Researcher: The target is an integral membrane protein from Diaporthe.

Target sequence: MSSASPKPVKITTFPLRNQPGRIAGYTIGAALMLLISRRGFIAPGSIIYNTLIKTPEAAQTAAKIQDWAFLFVVGAHSIEVPLFAVTKLKKHGVPFFSVLWWKWAVACFVGGLAAWKHFALTVAAAEGKRA

Starting minibinder sequence: SELRERLKETVKEAKKEIKNHTKGSIAITTIIVSHVVKTGDISPLVLLLSALIGIILIGIHIMDFSFLKEAEEELEEVEEAEQ

Folding the sequences together gives this model.
């Protein structure tokens, strides 16, 4: 008969201070998601249109690329957030809809699986302090 | 301990992921460069896609290296605590 599993550590923080690589990665993720979410970023008069797209024909293709990127990236991240909340945040005692819950949920929406890895290391750090 | 062994495996997997993502980056870059060389196509669409792909690959590598660094730091802390 296997022994009972150790009680899951409770996570009470969203550690980002002094983690410049994570800050950069979440920032890049947020910027990319914003770029694919608004047609205005690739419309005539925008920096992207005036420097890279330049023609109505290329604009049609760029719009299709933006639409597919929105569907797959935003869609996947939107699915990952509730899965993350139910499987990880709940297990480790993050109160539903709390400020901490929203920090992690927004991080997951912006960073996707990178936020899952970030949370896993936060758990490991907490387990190490408990030992 | 179990935590130490889990962190060791995490570091090993993180290093493997960096290697795989770097191989993927080289493959994607080679495809783009080969297209440009063979066709002379430096159209605005090719530039836009290349820029987008480049930013994505940079972001992935930043996250990969940050994760590896943090995993190695956590492993080092656990190993020091177990001395």
């Amino acid at each position: 008969m296997s022994s009972a599993s150790p009680k899951p550590v409770k996570i009470t923080t969203f550690p980002l201070r002094n983690q410049p690589g994570r800050i950069a990665g979440y920032t890049i993720g947020a910027a990319l998601m914003l770029l694919i979410s608004r047609r205005g970023f690739i419309a005539p008069g925008s920096i992207i249109y005036n420097t890279l797209i330049k023609t109505p024909e290329a604009a049609q293709t760029a719009a299709k690329i933006q639409d597919w990127a929105f569907l797959f990236v935003v869609g996947a991240h939107s699915i990952e957030v509730p899965l993350f909340a139910v499987t990880k945040l709940k297990k480790h005692g993050v109160p539903f809809f709390s400020v901490l819950w929203w920090k992690w949920a927004v991080a997951c929406f912006v960073g996707g699986l990178a936020a899952w890895k970030h949370f896993a290391l936060t758990v490991a750090a907490a387990e190490g302090k408990r030992a | 301990s179990e935590l130490r062994e889990r962190l060791k495996e995490t570091v090993k997997e993180a290093k493997k992921e960096i290697k795989n993502h770097t191989k993927g980056s080289i493959a994607i870059t080679t495809i783009i460069v080969s297209h440009v060389v063979k066709t002379g196509d430096i159209s605005p669409l090719v530039l836009l896609l290349s820029a987008l792909i480049g930013i994505i690959l940079i972001g992935i590598h930043i996250m990969d290296f940050s994760f590896l660094k943090e995993a190695e730091e956590e492993l080092e802390e656990v190993e020091e605590a177990e001395q």

Modeller: All structures and binding effects discussed here are computed, not measured.

Researcher: If p.Glu74Leu were the only difference from the starting binder, would predicted binding remain the same?

Modeller: No, it would increase greatly, making this variant the current lead. Glu74, on the binder's second helix, rests against target Ala125, while leucine covers both Ala124 and Ala125. Their methyl groups probably suit a hydrophobic neighbour better than a charged one.

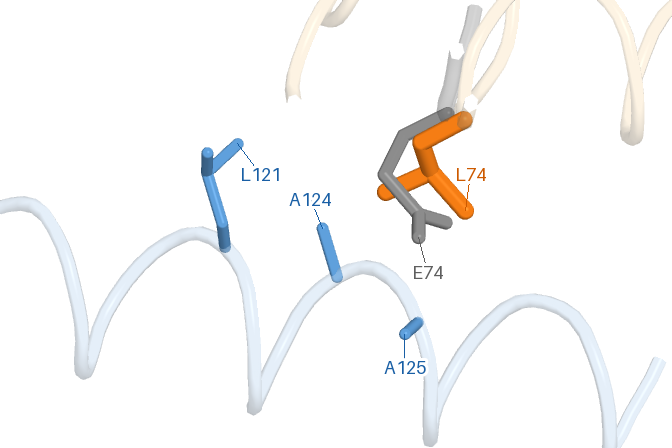
The p.Glu74Leu site, with the old side chain gray, the new one orange, and target Leu121, Ala124 and Ala125 blue. These views use one predicted model apiece and draw its polar contacts as dashes; a bond that most other predictions lack is treated as absent in the text.

Researcher: How does p.Met63Phe fare compared with the current lead?

Modeller: It is predicted to fare better, and is carried forward. On the second helix, Met63 meets target Gly25, Tyr26 and Ala114; phenylalanine keeps these and adds Gly111. Glycine and alanine leave room near the backbone, which a flat ring may fill more fully.

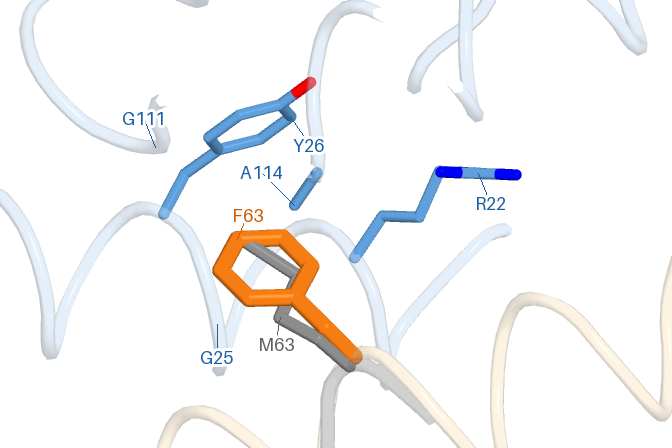
The p.Met63Phe substitution beside target Gly25, Tyr26, Gly111 and Ala114.

Researcher: Pick the word for binding with p.Phe67Val: stronger or weaker?

Modeller: Much weaker, by prediction. Binder Phe67, a turn along from Phe63, lies against target Lys117 and Leu121, but valine reaches only Lys117. Binder Glu70 also shifts its packing from target Gln19 and Arg22 to Leu121. Valine seems too short to replace the ring.

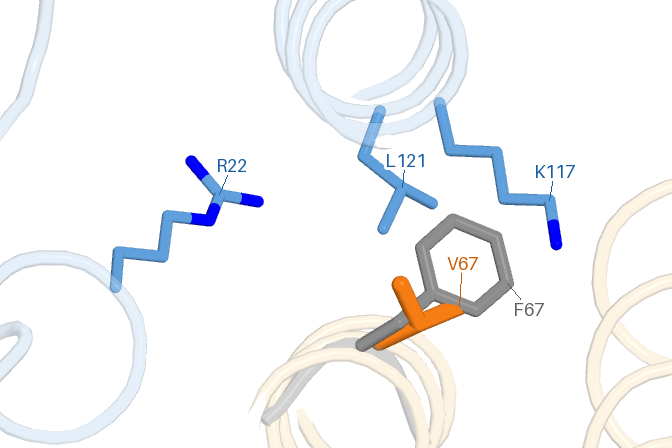
The p.Phe67Val substitution with target Arg22, Lys117 and Leu121.

Researcher: Does p.Phe67Tyr + p.Glu70Asp bind more tightly than the current lead?

Modeller: Yes, it is predicted to, and both substitutions join the current lead. Tyr67 keeps the ring against target Lys117 and Leu121. Asp70 retains the salt bridge to target Arg22 and trades Gln19 for Leu121, while binder Leu3 eases away from target Ala124 and Glu127. The added hydroxyl or the shorter acid may fit better, but their effects cannot be separated.

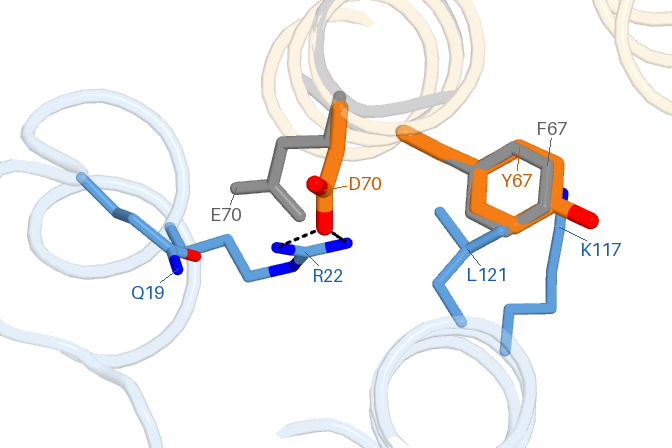
The p.Phe67Tyr + p.Glu70Asp pair among target Gln19, Arg22, Lys117 and Leu121.

Researcher: Would binding stay the same with p.Leu3Glu + p.Phe63Ser?

Modeller: No, it is expected to fall steeply. In the current lead, first-helix Leu3 only grazes target Ala124, Glu127 and Gly128, while Phe63 fills the patch around target Gly25. The variant cannot be placed reliably, so its contacts are unknown. Losing the ring could hurt, as could putting an acid near target Glu127.

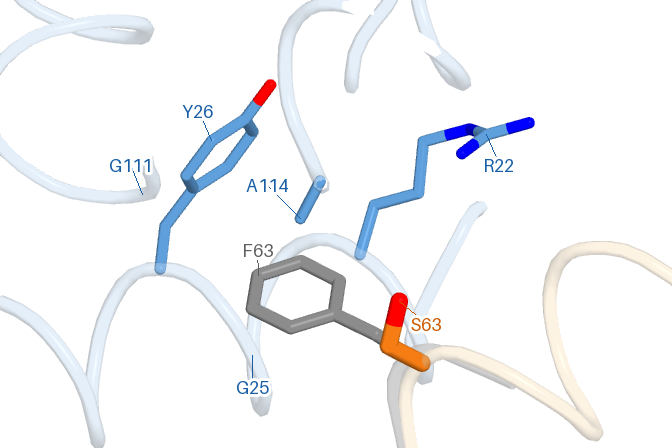
The p.Phe63Ser substitution with target Gly25, Tyr26, Gly111 and Ala114.

Researcher: How does p.Phe63Trp fare?

Modeller: Far worse, in the prediction. Tryptophan keeps target Tyr26 and Ala114, but exchanges Gly25 and Gly111 for Arg22 and His118. The larger ring apparently cannot settle over the glycines as phenylalanine does.

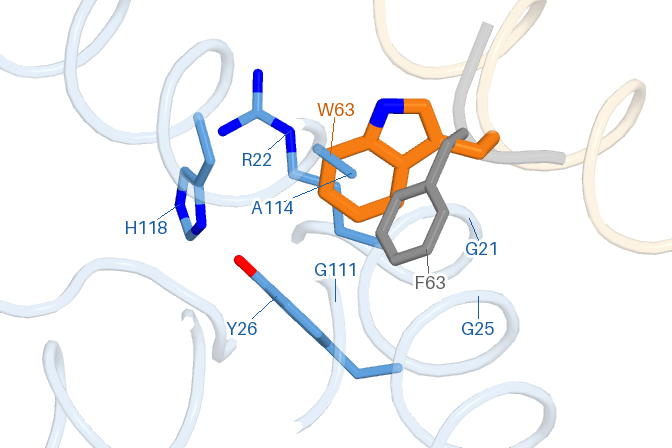
The p.Phe63Trp substitution among target Arg22, Gly25, Tyr26, Gly111, Ala114 and His118.

Researcher: Is binding stronger or weaker with p.Tyr67His + p.Asp70His?

Modeller: Weaker, as modelled. His67 still meets target Lys117 and Leu121, though with a smaller, more polar ring. His70 stays against target Leu121 but offers Arg22 a hydrogen bond in place of a salt bridge. Binder Leu74 also slips from target Ala124 to Leu121. Either substitution could account for the loss.

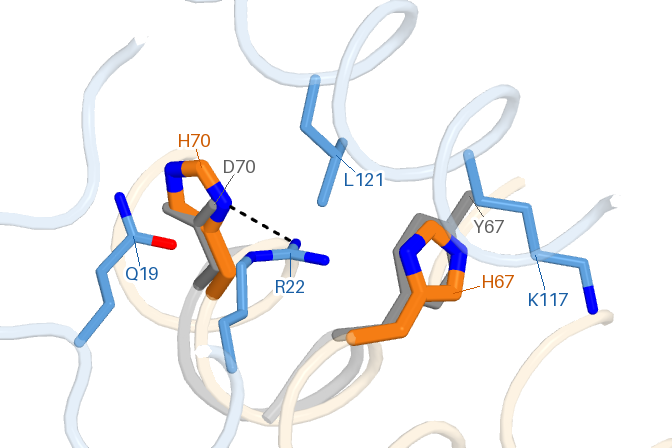
The p.Tyr67His + p.Asp70His pair beside target Gln19, Arg22, Lys117 and Leu121.

Researcher: Does p.Ser66Tyr + p.Tyr67Ile bind the target more tightly?

Modeller: No; predicted binding is far weaker. In the current lead, Ser66 nestles against target Gly21 and hydrogen-bonds to the Arg22 backbone, while Tyr67 spans target Lys117 and Leu121. No dependable arrangement emerges for the variant. Crowding at 66 and loss of the ring at 67 are both plausible causes.

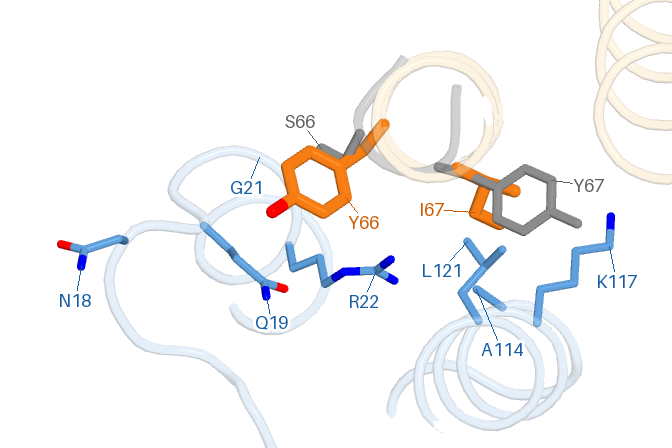
The p.Ser66Tyr + p.Tyr67Ile pair with target Gly21, Arg22, Lys117 and Leu121.

Researcher: What verdict would you give p.Ala71Gly?

Modeller: Neutral; computed binding is about flat, and alanine stays. On the second helix, Ala71 sits against target Leu121, which glycine only brushes. That methyl contact seems to contribute little.

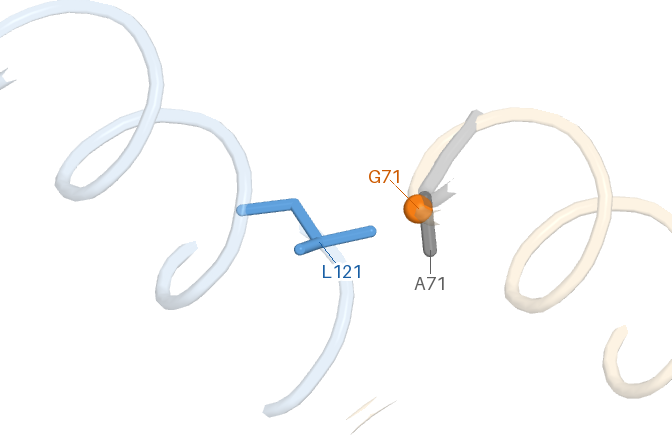
The p.Ala71Gly substitution next to target Leu121.

Researcher: If p.Leu7Met were the only change, would binding remain the same?

Modeller: Yes, it is predicted to stay about the same, so leucine is kept. From the binder's first helix, either side chain lightly touches target Leu121 and Ala124. Both are hydrophobic and similar in bulk, which probably makes them interchangeable here.

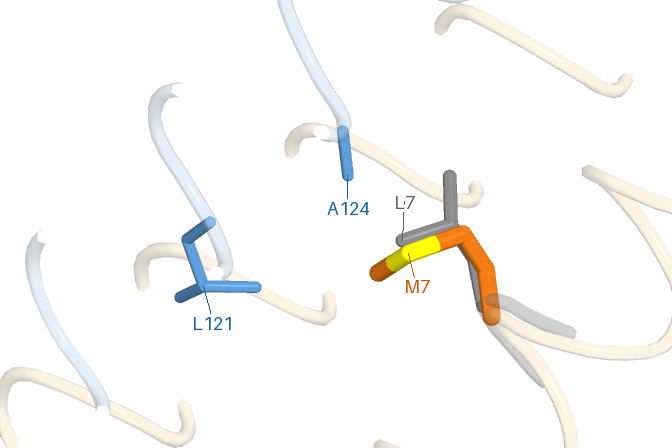
The p.Leu7Met substitution near target Leu121 and Ala124.

Researcher: How does p.Leu47Ile compare with the current lead?

Modeller: It fares about equally in the prediction and is not adopted. Leu47, early in the second helix, has no consistent contact with the target, and isoleucine merely skims target Leu52. A conservative swap at the margin presumably changes little.

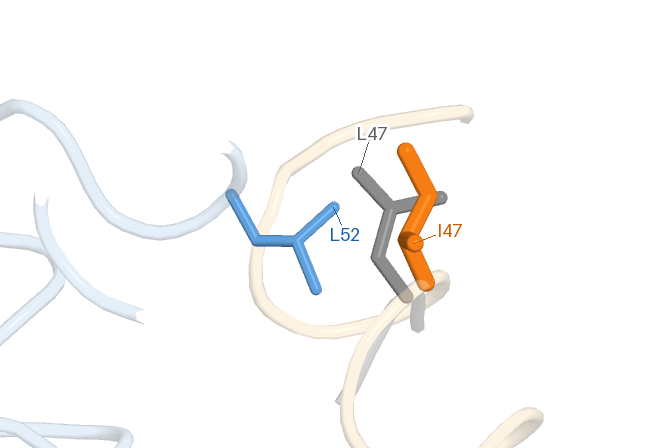
The p.Leu47Ile substitution beside target Leu52.

Researcher: Stronger or weaker for p.Arg6Tyr?

Modeller: Neither; modelled binding is about equal, and arginine stays. Arg6, on the first helix, forms a salt bridge with target Glu127. Tyrosine gives that up for glancing contact with target Ala120 and Ala124, and binder Leu3 settles against Ala124. Either the bridge is worth little or the new contacts offset its loss.

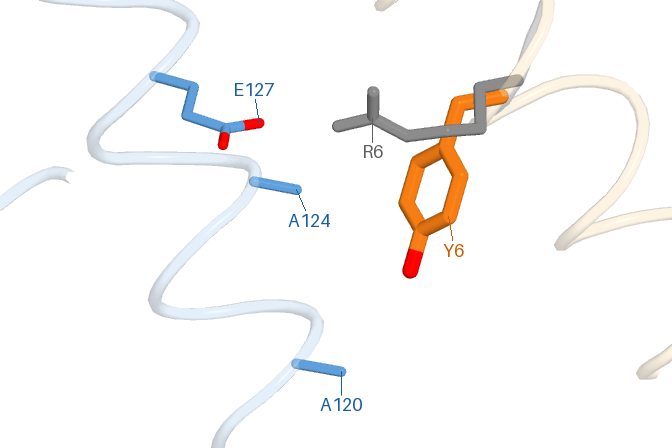
The p.Arg6Tyr substitution with target Ala120, Ala124 and Glu127.

Researcher: Does p.Glu17Lys + p.Ser66Val bind more tightly than the current lead?

Modeller: No; it is predicted to bind more weakly. First-helix Glu17 forms a salt bridge with target Lys117, whereas lysine brings like charges together. Val66 touches target Gly21 and Arg22 but lacks serine's hydroxyl for the backbone hydrogen bond. Repulsion, the missing bond or both may be responsible.

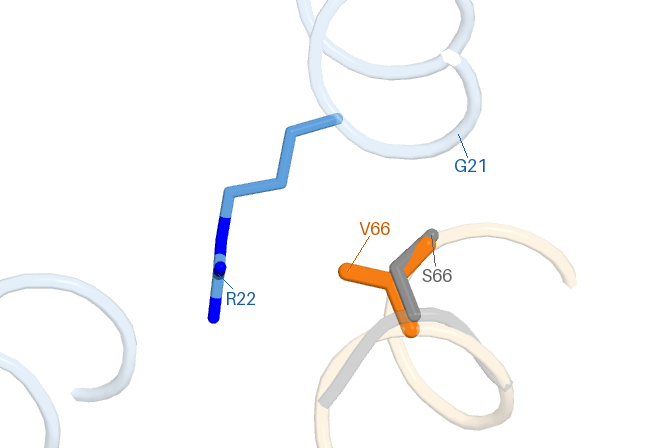
The p.Ser66Val substitution beside target Gly21 and Arg22.

Researcher: What is your verdict on p.Ile55Met + p.Ser66Asp?

Modeller: Unfavourable; computed binding goes down. Midway along the second helix, Ile55 hardly reaches target Ile28, while methionine lies against Ile28, Ala31, Leu32 and Leu35. Asp66 keeps serine's contacts and adds packing and a salt bridge with target Arg22. These gains do not explain the decline. Confining a charge at 66 might be costly, but neither substitution is seen alone.

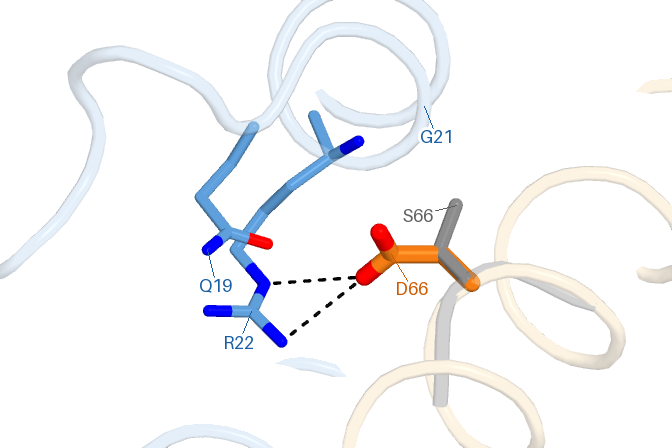
The p.Ser66Asp substitution with target Gln19, Gly21 and Arg22.

Researcher: With p.Ser66Lys alone, would binding remain the same?

Modeller: No, predicted binding would drop sharply. Lysine reaches target Gln19 and Arg22, losing serine's Gly21 contact and backbone hydrogen bond. Binder Ala71 also leaves target Leu121. The site probably needs a small side chain, and a positive charge beside target Arg22 may add to the penalty.

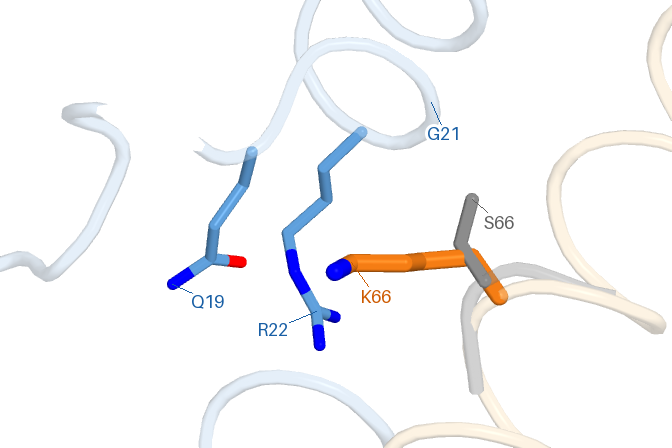
The p.Ser66Lys substitution near target Gln19, Gly21 and Arg22.

Researcher: Briefly, how does p.Phe63Ile + p.Asp70Asn fare?

Modeller: Far worse, as computed. Ile63 retains target Gly25 and Ala114 but loses Tyr26 and Gly111. Uncharged Asn70 forfeits the salt bridge and sits only loosely by target Gln19, Arg22 and Leu121. Both the reduced packing and the lost charge pair may contribute.

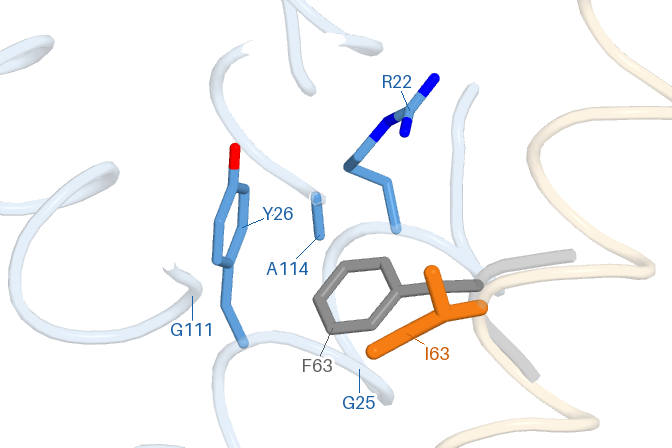
The p.Phe63Ile substitution among target Gly25, Tyr26, Gly111 and Ala114.

Researcher: Which word fits p.Leu7Ala, stronger or weaker?

Modeller: Weaker, by a large predicted margin. Leu7 only brushes target Leu121 and Ala124, and alanine makes no lasting contact. Yet binder Ser66, Ala71 and Leu74 lose their packing with target Gly21, Leu121 and Ala125, respectively. Since methionine is tolerated, bulk at position 7 may brace the second helix in its binding position.

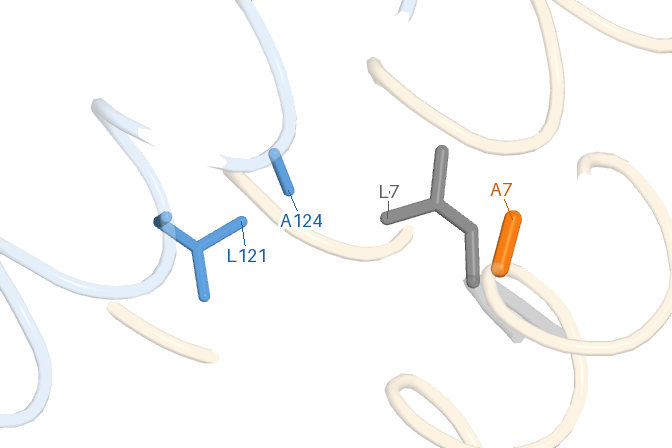
The p.Leu7Ala substitution beside target Leu121 and Ala124.

Researcher: Does the p.Tyr67Arg variant bind more tightly?

Modeller: No; binding is expected to be much weaker. Tyr67 rests on target Lys117 and Leu121, whereas the variant has no trustworthy placement from which to read contacts. Replacing an aromatic ring with a positive charge beside that lysine is a likely cause.

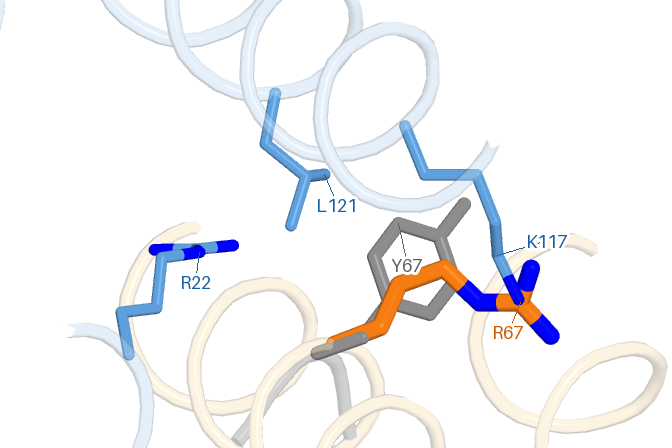
The p.Tyr67Arg variant laid onto the current lead's pose, with target Arg22, Lys117 and Leu121.

Researcher: Which design is best overall?

Modeller: The one carrying p.Met63Phe + p.Phe67Tyr + p.Glu70Asp + p.Glu74Leu. It is predicted to bind far better than the start, and its interface is modelled with confidence.

Its sequence: SELRERLKETVKEAKKEIKNHTKGSIAITTIIVSHVVKTGDISPLVLLLSALIGIILIGIHIFDFSYLKDAEELLEEVEEAEQ

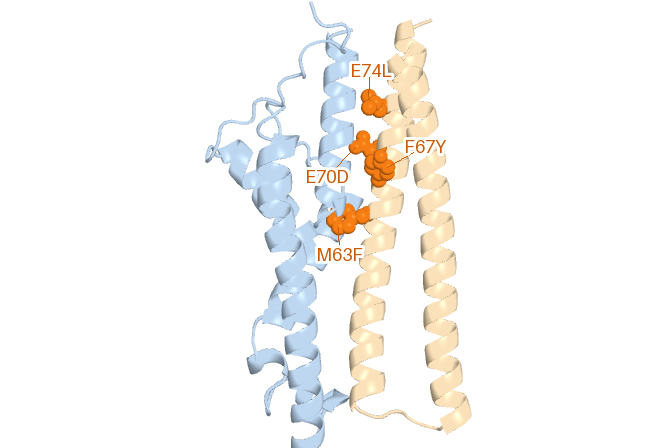
The whole final complex, with the target pale blue, the binder pale orange, and side chains that differ from the start as orange spheres.

Researcher: What does this target want from a binder?

Modeller: The predictions favour a closely fitted face on the binder's second helix. Position 74 prefers hydrophobic leucine to glutamate against target Ala124 and Ala125. Position 63 does best with phenylalanine over target Gly25, Tyr26, Gly111 and Ala114, and position 67 with a six-membered aromatic ring across target Lys117 and Leu121. Small, polar Ser66 suits the backbone of target Arg22, and an acid at 70 pairs with that arginine's charge, although position 70 is never varied alone.

The predictions also favour a leucine-sized hydrophobic residue at binder position 7, despite its slight direct contact. Binder Glu17 pairs with target Lys117, and binder Pro44, Leu45, Leu48 and Leu49 cover a largely nonpolar patch between target Leu52 and Ile65, but their individual worth is untested. Binder positions 6, 47 and 71 tolerate the substitutions tried.

By these predictions, avoid tryptophan at 63, lysine at 66, valine or arginine at 67, and alanine at 7. Paired substitutions also cast doubt on serine or isoleucine at 63, larger residues at 66, a neutral residue at 70 and a positive charge at 17.